# Shaping a minibinder for bis(5'-nucleosyl)-tetraphosphatase

A tyrosine on one strand of the target meets an aspartate and phenylalanines from the starting binder, offering both a hydroxyl for hydrogen bonding and a ring for packing. The target is a bacterial asymmetrical bis(5'-nucleosyl)-tetraphosphatase, and the minibinder has 67 residues.

Target sequence: MLHEKSCGAIVYRKYHGNTEILLIKHINSGHWSFPKGHVEKGETEIETARREIMEETSIDVIIDPTFRETVTYSPKKDTVKVVVYFLAKAKNVDFSPQEGEIAEIRWVDISYAGNILSYENDRTIVAKAKSAIKENH

Starting binder: GDDDPDFPRKNAELSDAVARVAVRELFEEEGMTAAQAIAKLRRQAEGFSPETLAKLLRIVREIEAEQ

That tyrosine is the target's Y73. All structures and binding outcomes here are computed, not measured. Each mutant is made from the running best, initially the starting binder.

## S to Y at position 15

The binder's S15, in the loop before helix 1, hydrogen bonds to target D78 through both backbone and side chain. Rank tyrosine here against the running best: which binds more strongly?

Prediction: The running best, by a large computed margin. The mutant cannot be placed reliably on the target. A tyrosine hydroxyl probably lies too far from the backbone to replace serine's.

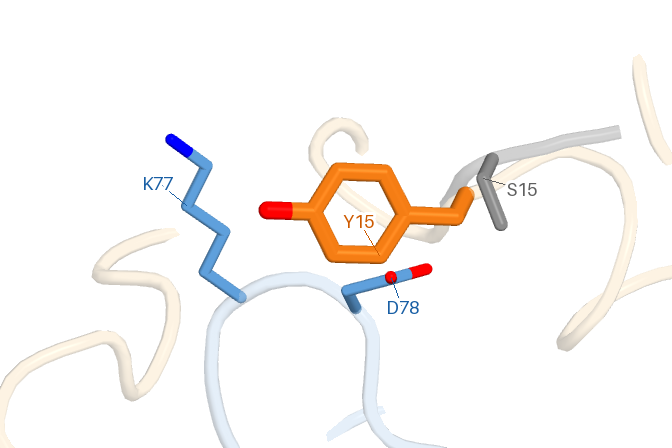
S to Y at position 15, overlaid on the earlier pose, with the old side chain gray, the new one orange and target K77 and D78 blue. Only one of the repeated predictions is pictured each time, with dashes for its possible hydrogen bonds; the discussion ignores those that don't recur across predictions.

## D to Y at position 2, D to N at 4, E to D at 46

In the binder's opening loop, D2 and D4 form salt bridges with target K81 and hydrogen bond to target S6 and Y73, respectively. Binder E46, on helix 2, bonds to the target backbone at E120 and N121. Should we prioritize this mutant?

Prediction: No; expected binding falls sharply. No dependable pose emerges. Removing negative charges and shortening E46 could each hurt, but their effects are inseparable here.

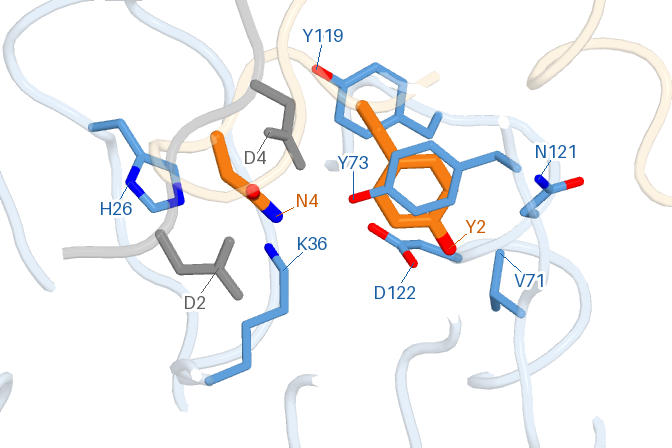
D to Y at position 2 and D to N at 4, overlaid on the earlier pose near target K36, Y73 and Y119.

## S to H at position 15, F to L at 48

Binder S15 holds target D78, while binder F48, just past helix 2, rests against target T72, Y73 and S74. If built, would this mutant beat the running best?

Prediction: Probably not; it is expected to fall far short. Its placement is uncertain. Histidine may crowd D78, or leucine may cover the strand less well than a flat ring.

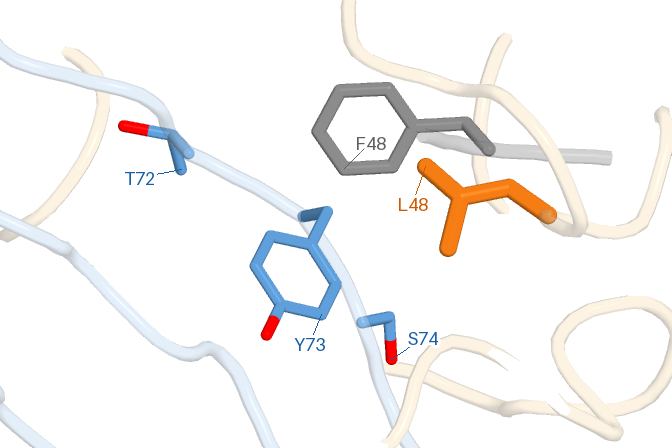
F to L at position 48, with target T72, Y73 and S74.

## E to N at position 46

Binder E46 lies against target Y119 and E120, bonding to the backbone of E120 and N121. Which binds more strongly, the asparagine mutant or the running best?

Prediction: The running best is modelled as far stronger. The mutant finds no convincing pose. Shorter and neutral, asparagine is probably a poor replacement for a carboxylate reaching backbone amides at the start of a target helix.

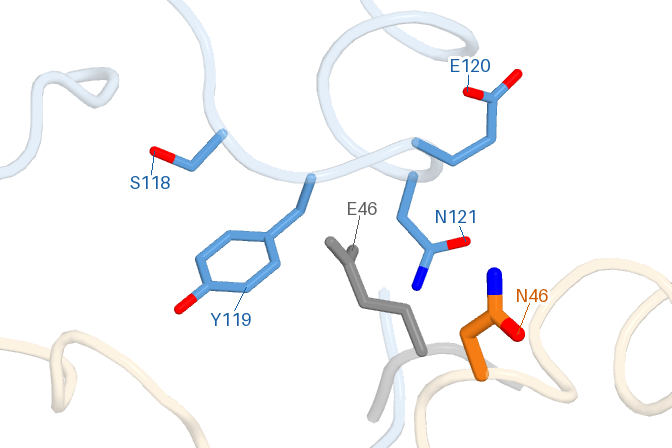
E to N at position 46, with target Y119, E120 and N121.

## E to R at position 13

The binder's loop residue E13 makes a backbone-to-backbone hydrogen bond with target D78. Does arginine here deserve priority when we choose what to make?

Prediction: Yes; predicted binding rises, and R13 is carried forward. The same backbone bond remains, so the contacts do not explain the gain. Reversing the charge might ease longer-range repulsion from D78.

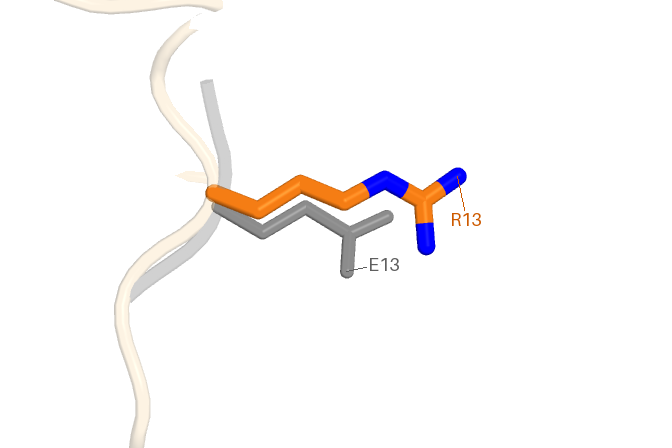
E to R at position 13, with no target residue near enough to draw.

## F to R at position 7, K to P at 10

In the binder's loop, F7 sits against target Y73 and Y119, while K10 has no lasting target contact. Would this mutant, once built, outdo the running best?

Prediction: Probably not; computed binding is weaker. Binder R7 only grazes target H31 and Y119, and P10 gains no steady partner. Lost ring packing or a loop constrained by proline could be responsible.

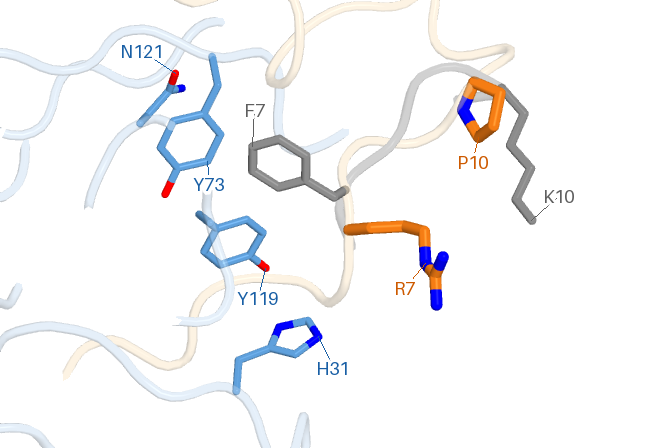
F to R at position 7 and K to P at 10, with target H31, Y73 and Y119.

## R to M at position 13, A to L at 17, L to K at 26

Binder R13 pairs its backbone with target D78. On binder helix 1, A17 makes no regular contact and L26 just brushes target T72. How does this mutant rank against the running best?

Prediction: It ranks far lower in predicted binding. With no trustworthy pose, the cause is unclear. Added bulk at 17 or charge at 26 might disturb how the helix sits.

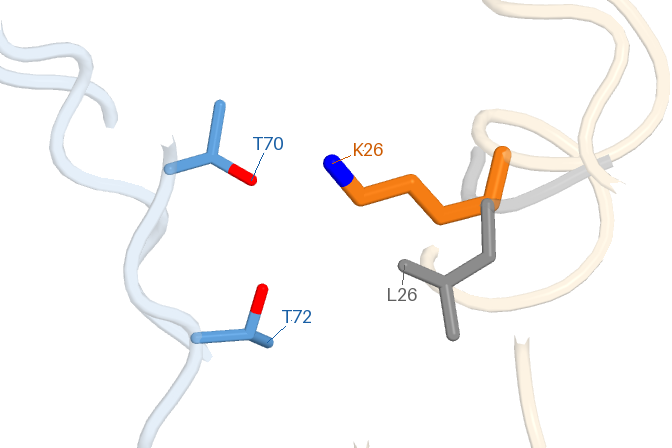
L to K at position 26, overlaid on the earlier pose near target T70 and T72.

## F to R at position 7, R to N at 9, V to A at 18

Binder F7 touches target Y73 and Y119, binder R9 currently has no steady partner, and V18 on helix 1 leans on target D78. Should this combination be a priority?

Prediction: Yes; modelled binding improves, and all three substitutions are kept. Binder R7 packs against both tyrosines and adds a salt bridge to target D122. Binder N9 pairs backbones with target S74 and touches K76, while binder A18 meets target L2 and D78.

Arginine at 7 also appears in the weaker proline mutant, so its value probably depends on the surrounding loop. No single substitution can take the credit.

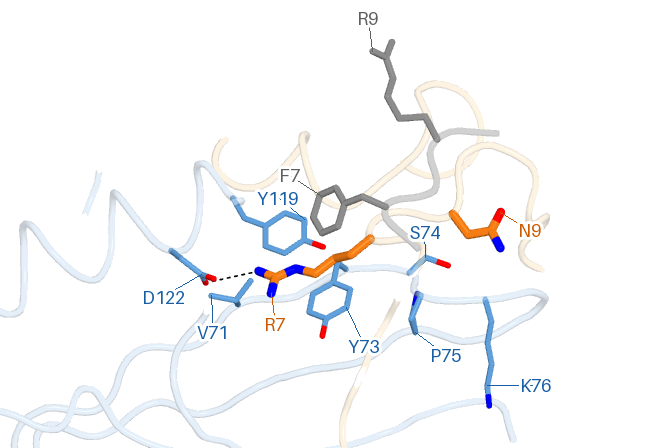
F to R at position 7 and R to N at 9, with target Y73, S74, K76, Y119 and D122.

## D to G at position 4, Q to H at 44

Binder D4 engages target Y73, P75 and K81. On helix 2, Q44 hydrogen bonds to the target backbone at T70 and T72. Assuming we built this mutant, would it beat the running best?

Prediction: Probably not; it is predicted to trail badly. Its pose is unresolved. Glycine removes a carboxylate and may loosen the loop, while histidine may miss glutamine's bonding geometry.

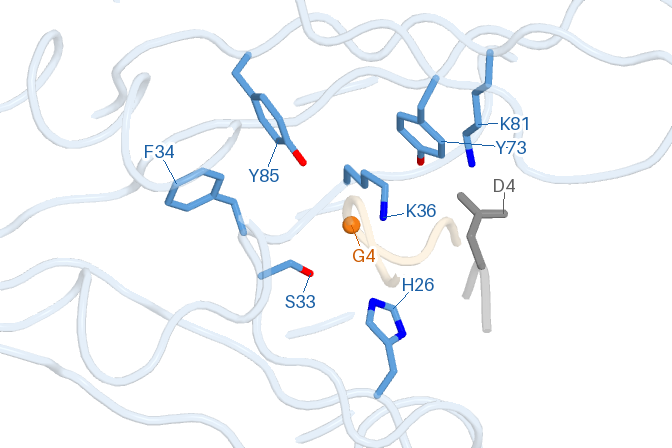
D to G at position 4, overlaid on the earlier pose near target K36, Y73 and K81.

## R to Q at position 7, N to S at 9, Q to Y at 44

Binder R7 bridges to target D122, while binder N9 and Q44 bond to the target backbone, N9 at S74 and Q44 at T70 and T72. Which binds more strongly, this mutant or the running best?

Prediction: The running best, by a wide predicted margin. No clear binding mode appears. Glutamine cannot supply arginine's charge, and tyrosine may be too bulky beside the strand.

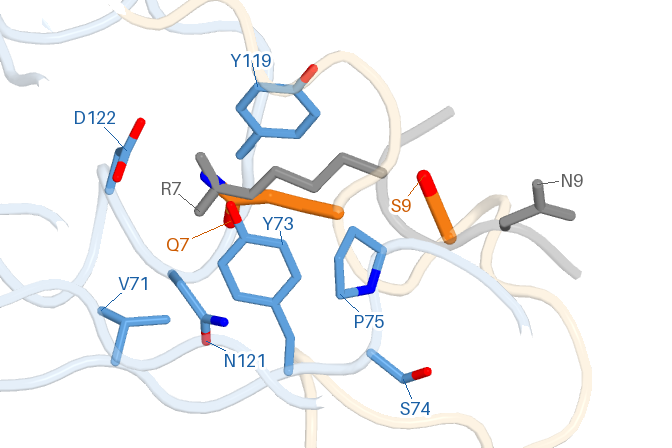
R to Q at position 7 and N to S at 9, with target Y73, S74 and D122.

## D to N at position 6, E to Y at 25

The binder's loop residue D6 skims target S74 and P75, and E25 on helix 1 touches target H3. Should we move this mutant up the queue?

Prediction: Yes; expected binding rises, and both substitutions join the running best. Binder Y25 lies against target H3 and V82 and hydrogen bonds to K5, while binder N6 only skims target P75. Tyrosine's ring and hydroxyl may explain the gain, but so may shedding negative charge; neither substitution is tested alone.

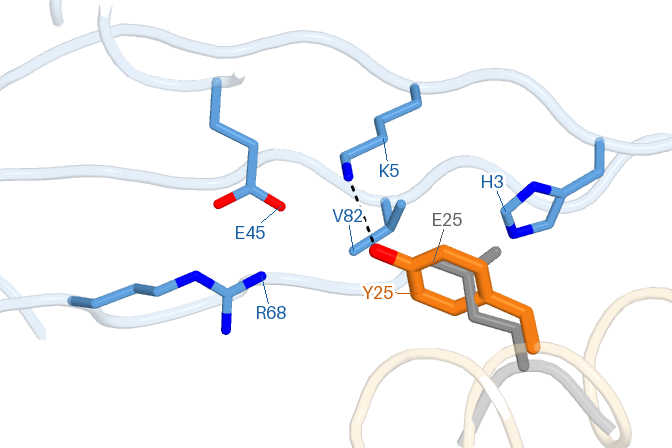
E to Y at position 25, with target H3, K5 and V82.

## L to Y at position 14, V to D at 21

The binder's loop residue L14 covers target D78, T79 and V80, and V21 on helix 1 touches target H3. If made, would this mutant surpass the running best?

Prediction: Probably not; computed binding is much weaker. Binder Y14 gains hydrogen bonds to target S74 and the backbone of T79 and V80, but binder D21 hardly reaches H3, and binder S15 loses its side-chain bond to D78. The new bonds apparently cannot repay what is disrupted.

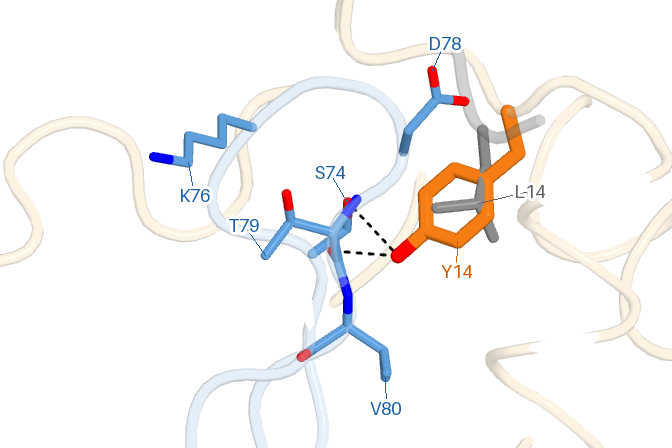
L to Y at position 14, with target S74, D78, T79 and V80.

## R to Y at position 7

Binder R7 lies against target Y73 and Y119 and pairs with D122. Rank tyrosine against arginine here: which gives stronger binding?

Prediction: Arginine; the running best is modelled as stronger. Binder Y7 still touches both target tyrosines but lacks the salt bridge, suggesting that charge pairing adds something beyond packing in this loop.

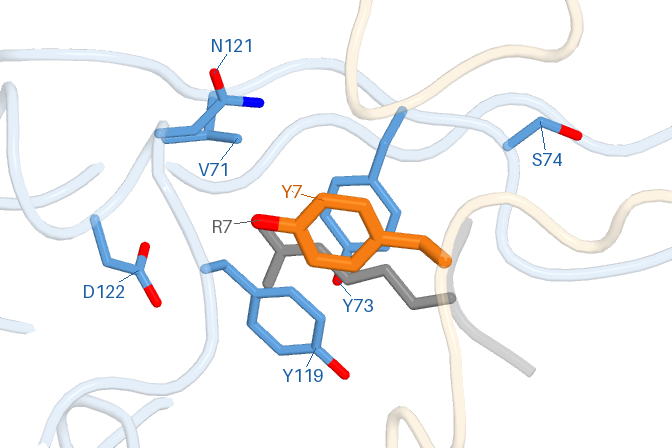
R to Y at position 7, with target Y73, Y119 and D122.

## D to T at position 3, P to R at 8

Binder D3 touches target H26 and hydrogen bonds to N28 and S29. Further along the binder's loop, P8 grazes target S74 and Y119. Is this mutant worth prioritizing?

Prediction: No; predicted binding drops steeply. Binder T3 loses steady contact, although R8 touches target Y119 and bonds to the S118 backbone. Binder D4 and N9 also lose their links to target K81 and S74, respectively, suggesting a costly rearrangement of the loop.

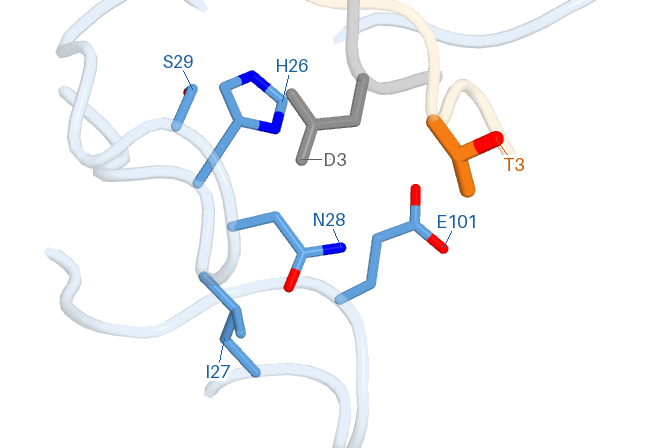
D to T at position 3, with target H26, N28 and S29.

## F to H at position 48

Binder F48 rests on target T72, Y73 and S74. Would a version built with histidine beat the running best?

Prediction: Probably not; it is expected to bind far more weakly. Binder H48 still touches T72 and Y73 and now hydrogen bonds to S74. Burying a smaller, more polar ring probably costs more than that bond returns.

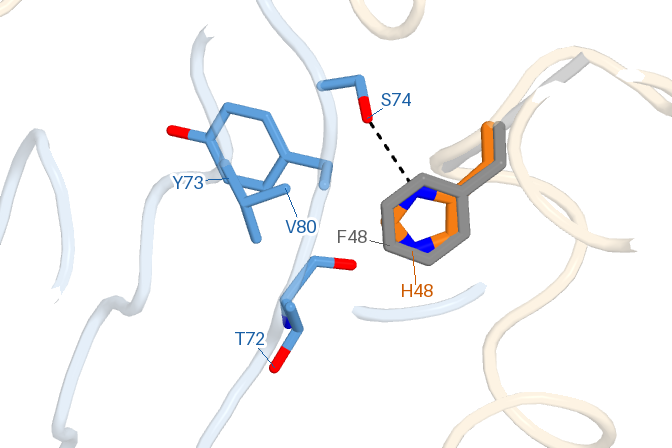
F to H at position 48, with target T72, Y73 and S74.

## V to M at position 21

Binder V21, on helix 1, contacts target H3. Which holds the target more strongly, the methionine mutant or the running best?

Prediction: The running best, with a large computed lead. Binder M21 meets target M1 instead, while binder A18 loses target L2 and binder D4 loses target P75. The longer side chain may shift how the binder sits.

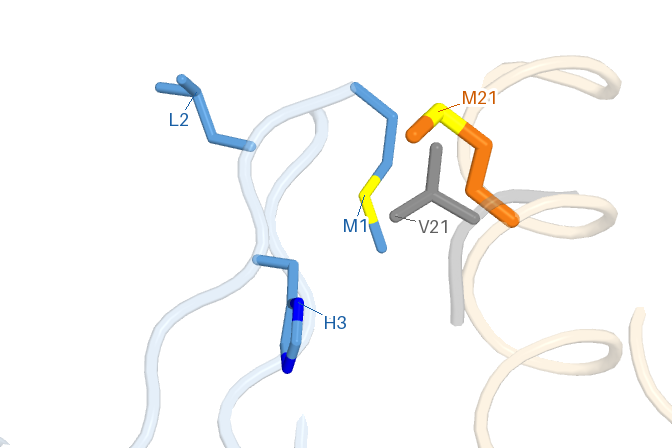
V to M at position 21, with target M1, L2 and H3.

## D to E at position 4, K to N at 40

Binder D4 bonds to target Y73 and K81, and K40 on helix 2 hydrogen bonds to target T70. Should we favor making this mutant?

Prediction: No; modelled binding falls a long way. The new glutamate remains near the like-charged target E4 and touches P75, but loses Y73 and K81. Binder N40 scarcely reaches target T70 and T72. Reach may matter at both positions, since even retaining the charge at 4 does not preserve its salt bridge.

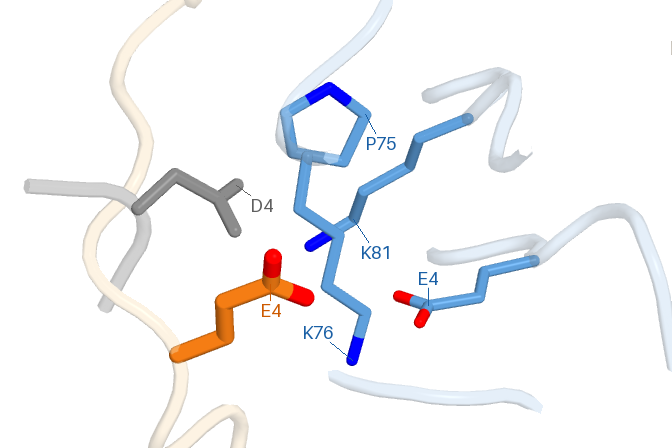
D to E at position 4, with the old binder overlaid on the new pose near target E4, P75 and K81.

## L to Y at position 14, A to L at 22, Y to N at 25

Binder L14 covers target D78 through V80. On helix 1, A22 meets target V80, and Y25 engages target H3, K5 and V82. Once built, would this mutant overtake the running best?

Prediction: Probably not; it is predicted to lag far behind. No credible pose is found. Larger residues may crowd V80, and asparagine probably cannot span the surface that Y25 covers.

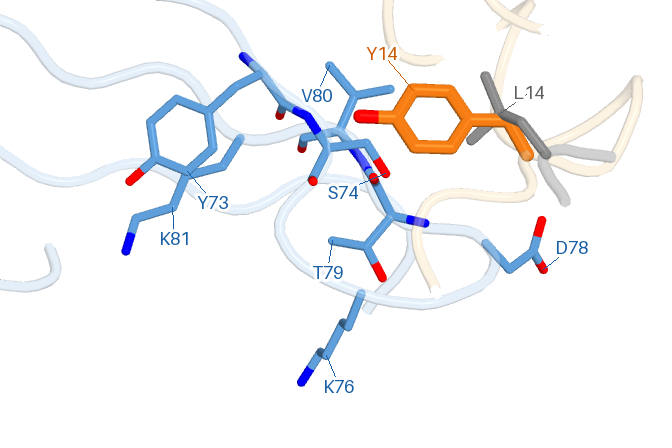
L to Y at position 14, overlaid on the earlier pose near target D78, T79 and V80.

## D to A at position 3, A to E at 12, E to A at 30

In the binder's loop, D3 bonds to target N28 and S29, and A12 brushes target S74, K76 and K77. On helix 1, E30 pairs with target R68 near the like-charged E45. Which ranks higher for binding, this mutant or the running best?

Prediction: The running best is expected to be far stronger. The mutant's position is too uncertain to interpret, though the alanines remove polar groups that may help anchor it.

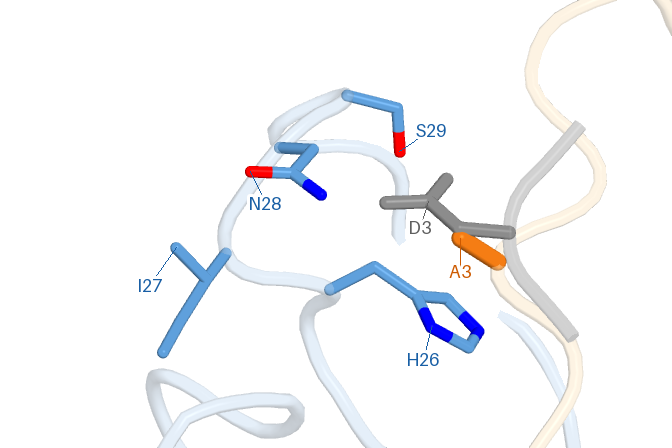
D to A at position 3, with target H26, N28 and S29.

## The overall best and what this target wants

The overall best carries D to N at position 6, F to R at 7, R to N at 9, E to R at 13, V to A at 18 and E to Y at 25. It is predicted to bind far better than the start, with a confidently modelled interface.

Final binder: GDDDPNRPNKNARLSDAAARVAVRYLFEEEGMTAAQAIAKLRRQAEGFSPETLAKLLRIVREIEAEQ

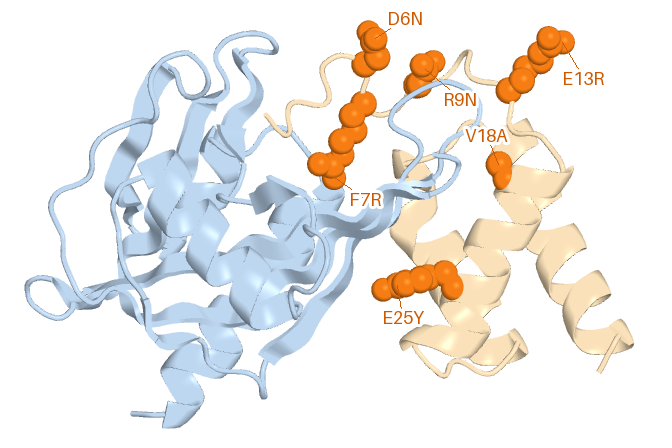
The whole final complex, with the target pale blue, the binder pale orange and the substituted side chains as orange spheres.

The predictions favor an acidic tip on the binder, with aspartates at 2, 3 and 4 meeting target S29, K36, Y73 and K81. They favor arginine at 7, accompanied by N9 and A18, to lie against target Y73 and Y119 while reaching D122. Around target D78, the preferred binder has arginine at 13, leucine at 14 and a small hydrogen-bonding serine at 15.

On helix 1, the favored pattern is compact nonpolar side chains at 18, 21 and 22, with tyrosine at 25. On helix 2, long polar K40, Q44 and E46 reach the target backbone, and the nonpolar ring of nearby F48 covers target T72 through S74.

Single substitutions argue against tyrosine at 7 or 15, methionine at 21, asparagine at 46 and histidine at 48; preferences drawn from combined changes are less certain. Above all, the predictions favor keeping each side chain's reach and fit, and avoiding new hydrogen bonds that come at the expense of established packing or salt bridges.